The starting design is a 79-residue minibinder that rests its second and third helices against a helix-turn-helix protein from Bacteroidota.

Target: MEKPNEFEQYIIDKVKERRLALGMTQKDLSFLLDVSEGYVGLVESSKTDDKYSLRRLNDLAKILQCSPKDFLPENPL

Starting binder: MSKEEEVLAKLRELLEEGVKKGILEDKSFKIKYMKMKIEVYLEVKDKVSRKLLYDLIDGKKKSPEEIFEIIDRVMEIVQ

In silico complex, binder last:
């Protein structure tokens, strides 16, 4: 059983932060990503190694109306 | 015209154009449609029922005629 590492967890948390700022539910975001309705909830739980791929981060930036760089830390962790 | 009405009209017009030109399966059209659908979502998510909202944003197959009816229903609510 593998959890996201510190860097991956930072990205997951920043995506969640942006989703919440837009008042968007996990289900809403999953539908807009055209994935299963439980996908975002699974990733945000951080109970498994589920994490966003680079391609997925680009899609998320489009949906969440921000830059992909907004999900990344300014400095290495 | 309210922002909600404006984005709904743009989405409807984009779909109408896609049907007329037969380009619904084109990658460039799908990207434009997805972007417009996101704008609509952000403007109407707090103004319609969850059921109607999901009908609007769900990626499941719907005919253009079904989607036009959904857009028109949302337009009626937000006017």
């Amino acid at each position: 059983m593998e959890k996201p590492n510190e860097f991956e967890q930072y990205i997951i948390d920043k995506v969640k932060e942006r989703r919440l700022a837009l008042g968007m539910t996990q289900k809403d975001l999953s539908f807009l990503l055209d994935v299963s309705e439980g996908y975002v909830g699974l990733v945000e739980s951080s109970k498994t190694d589920d994490k966003y791929s680079l391609r997925r981060l680009n899609d998320l930036a489009k949906i969440l109306q921000c830059s992909p760089k907004d999900f990344l830390p300014e400095n290495p962790l | 015209m309210s922002k909600e009405e404006e984005v709904l009209a743009k989405l409807r017009e984009l779909l109408e154009e896609g049907v007329k030109k037969g380009i619904l399966e084109d990658k460039s059209f799908k990207i434009k449609y997805m972007k417009m659908k996101i704008e609509v979502y952000l403007e109407v998510k707090d103004k319609v029922s969850r059921k109607l909202l999901y009908d609007l944003i769900d990626g499941k197959k719907k005919s253009p005629e079904e989607i036009f009816e959904i857009i028109d229903r949302v337009m009626e609510i937000v006017q």

From binder helix 2, Ile38 leans on target Ile63, while Tyr41 lies against target Met24, Asp28 and Leu32. From helix 3, Tyr54 covers target Lys27 and Phe31, and Ile57 meets target Phe31 and Leu32. Target Asp28 takes hydrogen bonds from both tyrosines and forms a salt bridge with binder Arg50.

All structures and outcomes here come from computation, not measurement. Each mutant is compared with the baseline, the best design so far, which changes only where stated. Residues are the binder's unless marked as the target's.

## Mutant 1

Problem: Met34 grazes target Lys62, and Leu42 grazes target Met24 and Gln65. Is M34F+L42F positive, negative or null for affinity?

Solution: Strongly negative, by prediction. No reliable binding position emerges, and neither phenylalanine can be blamed individually.

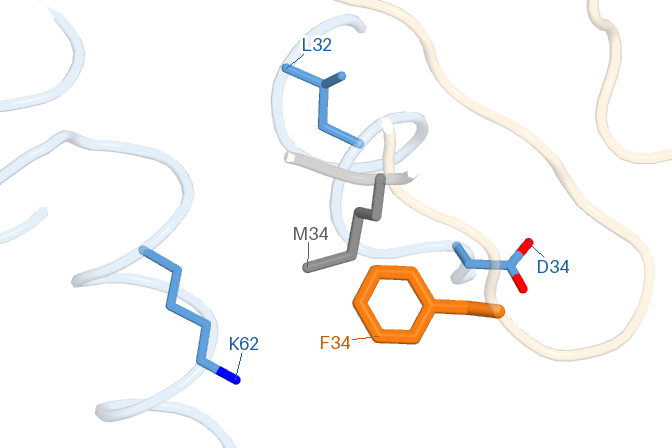
M34F overlaid on the baseline pose, with the old side chain gray, the new one orange, and target Leu32, Asp34 and Lys62 blue. In every panel, a dashed line is a polar contact in that particular model; the text counts only contacts that most of the models share.

## Mutant 2

Problem: Leu42 brushes target Met24 and Gln65, while loop residue Ser49 has no lasting contact. Would L42F+S49D bind less well than the baseline?

Solution: No, it is predicted to bind better and becomes the baseline. Phe42 settles against target Leu22, Met24 and Gln65. Elsewhere, Met34 gains packing with target Asp59, Tyr54 gains packing with target Asp28, and Lys60 hydrogen-bonds to the backbone of target Val35. The larger ring may fill its patch better, though Asp49 could also contribute.

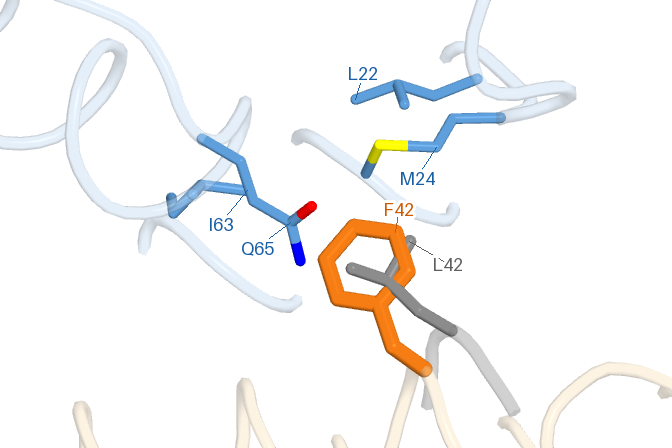
L42F beside target Leu22, Met24, Ile63 and Gln65.

## Mutant 3

Problem: Lys35, in helix 2, sits near the like-charged target Lys62. Is K35E worth synthesizing for tighter binding?

Solution: No, on this baseline it is predicted to bind far worse. Reversing the charge looks favorable, yet the complex becomes uncertain, and the contacts do not explain why.

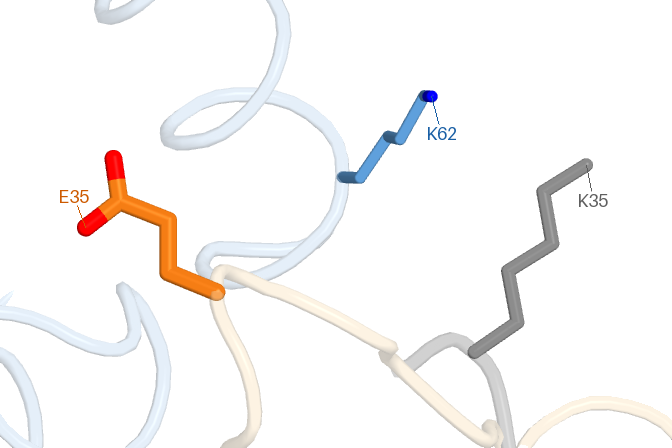
K35E overlaid on the baseline pose, with target Lys62.

## Mutant 4

Problem: Ile57 rests on target Phe31 and Leu32. True or false: I57Y strengthens binding.

Solution: False; predicted binding gets much weaker, with no dependable pose. Tyrosine may be too bulky or too polar for this hydrophobic spot.

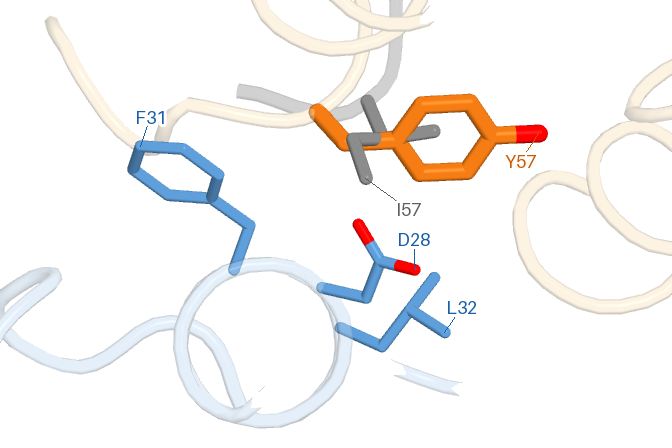
I57Y overlaid on the baseline pose, with target Asp28, Phe31 and Leu32.

## Mutant 5

Problem: I57R replaces the same contact with target Phe31 and Leu32. Is binding stronger or weaker?

Solution: Much weaker, by prediction, and the binder cannot be placed reliably. A long, charged side chain probably suits these nonpolar partners poorly.

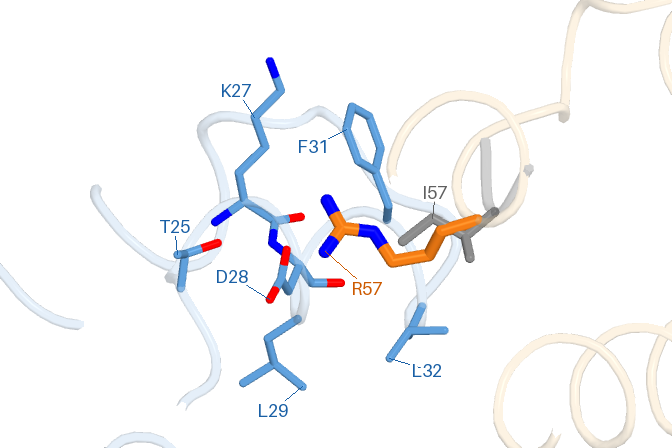
I57R overlaid on the baseline pose, with target Asp28, Phe31 and Leu32.

## Mutant 6

Problem: Tyr41 contacts target Met24, Asp28 and Leu32, and loop residue Asp58 touches target Phe31. What does Y41V+D58I do to affinity?

Solution: It sharply lowers predicted affinity, leaving no convincing complex. Valine lacks tyrosine's reach and its hydroxyl for target Asp28, a plausible cause, although Ile58 may share the blame.

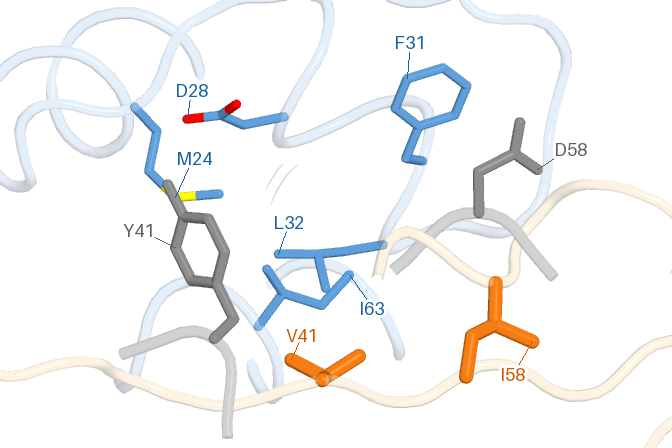
Y41V+D58I overlaid on the baseline pose, with target Met24, Asp28, Phe31 and Leu32.

## Mutant 7

Problem: Met34, in helix 2, lies against target Asp59 and Ile63. Is M34R positive, negative or null for affinity?

Solution: Strongly negative, by prediction, with no settled pose. Arginine could in principle pair with target Asp59, but it may pack poorly on target Ile63 and repel target Lys62.

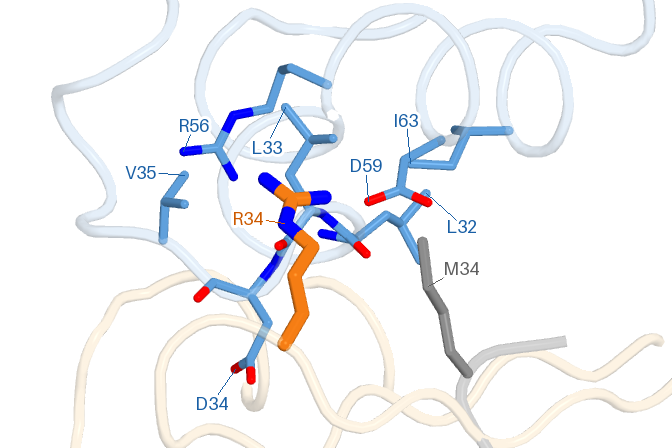
M34R overlaid on the baseline pose, with target Arg56, Asp59 and Ile63.

## Mutant 8

Problem: Gly59, in the loop after helix 3, has no lasting target contact. Would G59D bind less well than the baseline?

Solution: Yes, far less well by prediction, and its placement is unreliable. No direct contact explains this; the loop may need a backbone shape that glycine adopts more easily.

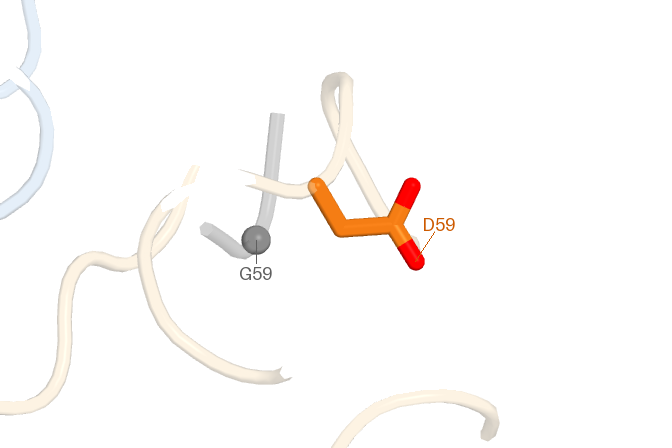
G59D overlaid on the baseline pose, with no target residue near enough to draw.

## Mutant 9

Problem: Binder Lys27, in helix 2, makes no regular contact, whereas Tyr41 touches target Met24, Asp28 and Leu32. Is K27R+Y41L worth making for tighter binding?

Solution: No, it is expected to bind far worse, and no trustworthy pose appears. Leucine stays hydrophobic but gives up the ring and hydrogen bond, which probably matters, though Arg27 is not tested alone.

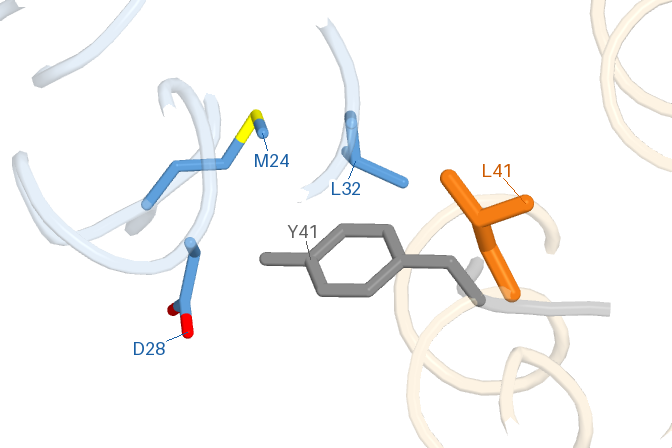
Y41L beside target Met24, Asp28 and Leu32.

## Mutant 10

Problem: Phe29, in helix 2, does not consistently touch the target. True or false: F29Y strengthens binding.

Solution: True, predicted binding improves, and F29Y joins the baseline. Tyr29 makes no lasting contact either, so the contacts leave this gain unexplained.

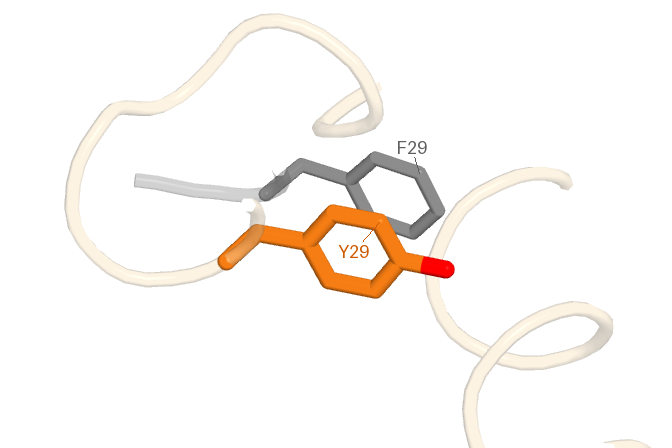
F29Y, with no target residue near enough to draw.

## Mutant 11

Problem: In the current baseline, Lys35 has no regular target partner. Is binding stronger or weaker with K35E?

Solution: Much weaker, according to the prediction. The pose is again uncertain, so Tyr29 is apparently not enough to accommodate this glutamate.

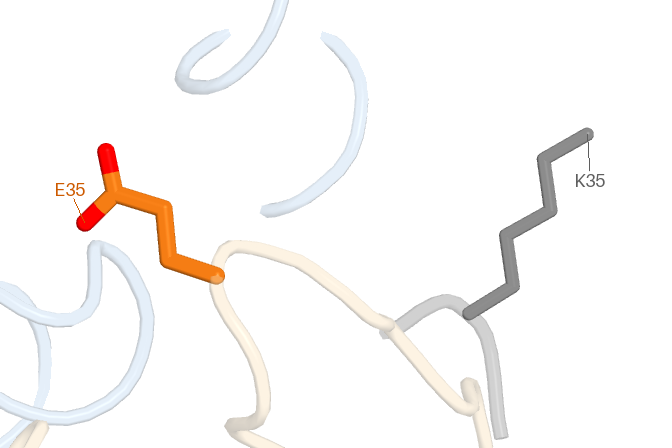
K35E overlaid on the baseline pose, with no target residue in drawing range.

## Mutant 12

Problem: Ile38 presses against target Lys62 and Ile63, and Ile57 against target Phe31 and Leu32. What does I38M+I57K do to affinity?

Solution: It greatly lowers predicted affinity, and no credible complex remains. Lysine plausibly shares arginine's mismatch at position 57, but the effect of Met38 cannot be separated.

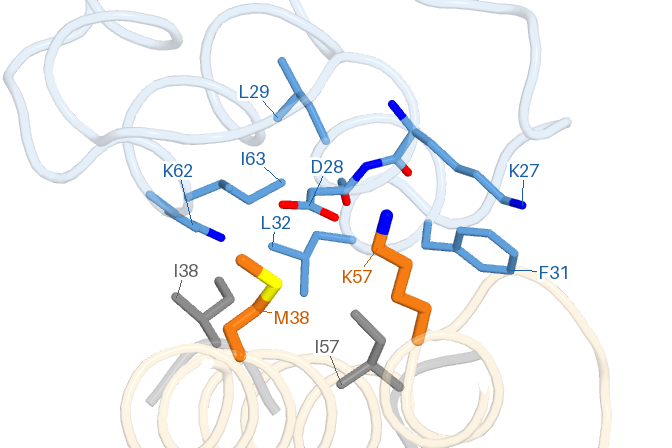
I38M+I57K overlaid on the baseline pose, with target Phe31, Leu32, Lys62 and Ile63.

## Mutant 13

Problem: Loop residue Glu25 has no lasting contact, Ile31 in helix 2 skims target Lys62, and Met34 touches target Asp59 and Ile63. Is E25K+I31K+M34F positive, negative or null for affinity?

Solution: Positive, by prediction, and all three mutations enter the baseline. Phe34 spreads across target Asp59, Lys62 and Ile63. Lys25 finds no partner, and Lys31 sits near the like charge of target Lys62. The ring's broader packing may help, but it is not isolated here, and Mutant 1 suggests that any benefit depends on the surrounding sequence.

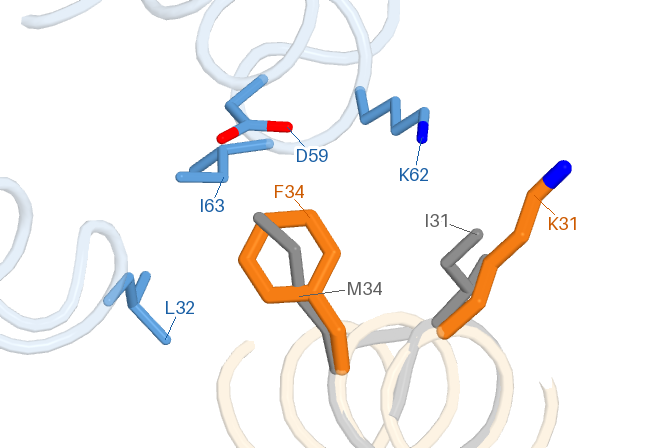
I31K+M34F beside target Leu32, Asp59, Lys62 and Ile63.

## Mutant 14

Problem: Tyr41 still engages target Met24, Asp28 and Leu32, while loop residue Lys45 brushes target Leu22 and Gly23. Would Y41L+K45H bind less well than the baseline?

Solution: Yes, it is predicted to bind far less well, without a dependable pose. Every mutant lacking Tyr41 fares badly, which implicates the tyrosine, although each carries a second mutation.

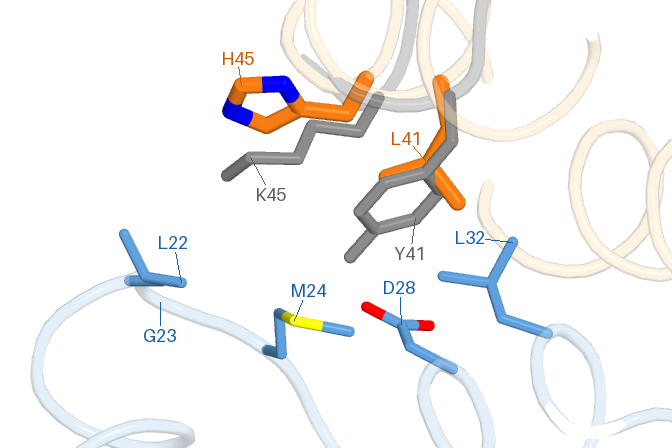
Y41L+K45H overlaid on the baseline pose, with target Leu22, Gly23, Met24, Asp28 and Leu32.

## Mutant 15

Problem: Leu53, in helix 3, grazes target Asp28, and Asp58 rests on target Phe31. Is L53F+D58P worth synthesizing for tighter binding?

Solution: No, modelled binding is far worse and the placement doubtful. Phenylalanine might crowd the bonds around target Asp28, or proline might distort the loop.

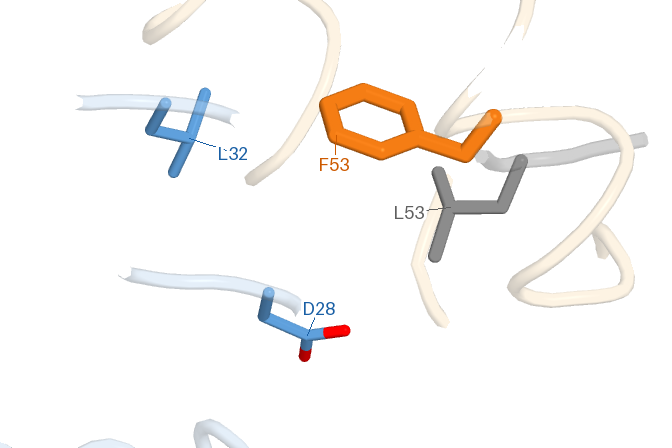
L53F overlaid on the baseline pose, with target Asp28 and Leu32.

## Mutant 16

Problem: Lys35 has no lasting target contact in this baseline. True or false: K35E strengthens binding.

Solution: True, predicted binding improves, and the mutation is kept. Glu35 forms a salt bridge with target Lys62. Only E25K+I31K+M34F distinguishes this design from Mutant 11, so something in that set appears to enable it. Perhaps Phe34 steadies target Lys62, or Lys31, one helical turn from Glu35, balances the new charge.

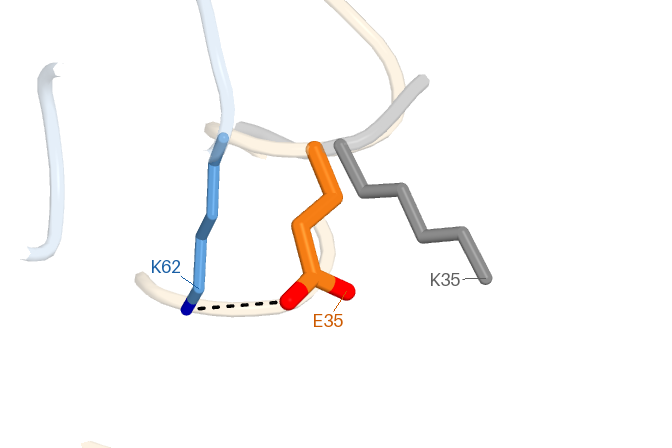
K35E beside target Lys62.

## What the predictions favor

The best design is Mutant 16, carrying E25K+F29Y+I31K+M34F+K35E+L42F+S49D. It is predicted to bind far better than the start, with a confidently modelled interface.

Final binder: MSKEEEVLAKLRELLEEGVKKGILKDKSYKKKYFEMKIEVYFEVKDKVDRKLLYDLIDGKKKSPEEIFEIIDRVMEIVQ

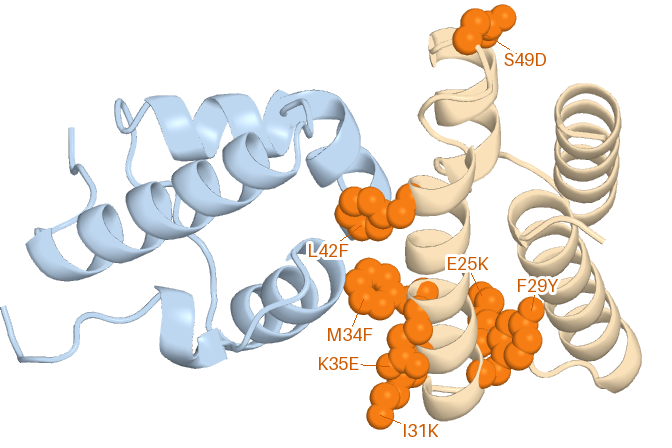
The final complex, with the target pale blue, the binder pale orange and the mutated side chains as orange spheres.

The predictions favor surrounding target Asp28 with hydrogen bonds from Tyr41 and Tyr54 and a salt bridge from Arg50. Compact hydrophobic side chains flank this center: Ile57 on target Phe31 and Leu32, and Ile38 on target Lys62 and Ile63. Aromatic rings, each introduced alongside other mutations, extend the packing, with Phe42 on target Leu22 and Phe34 on target Asp59, Lys62 and Ile63. Lys60 bonds to the backbone of target Val35, and glutamate at 35 is favored opposite target Lys62 only once E25K+I31K+M34F is present.

The predictions disfavor tyrosine or a positive charge at binder position 57, arginine at 34, aspartate in place of Gly59 and, probably, aliphatic replacements for Tyr41.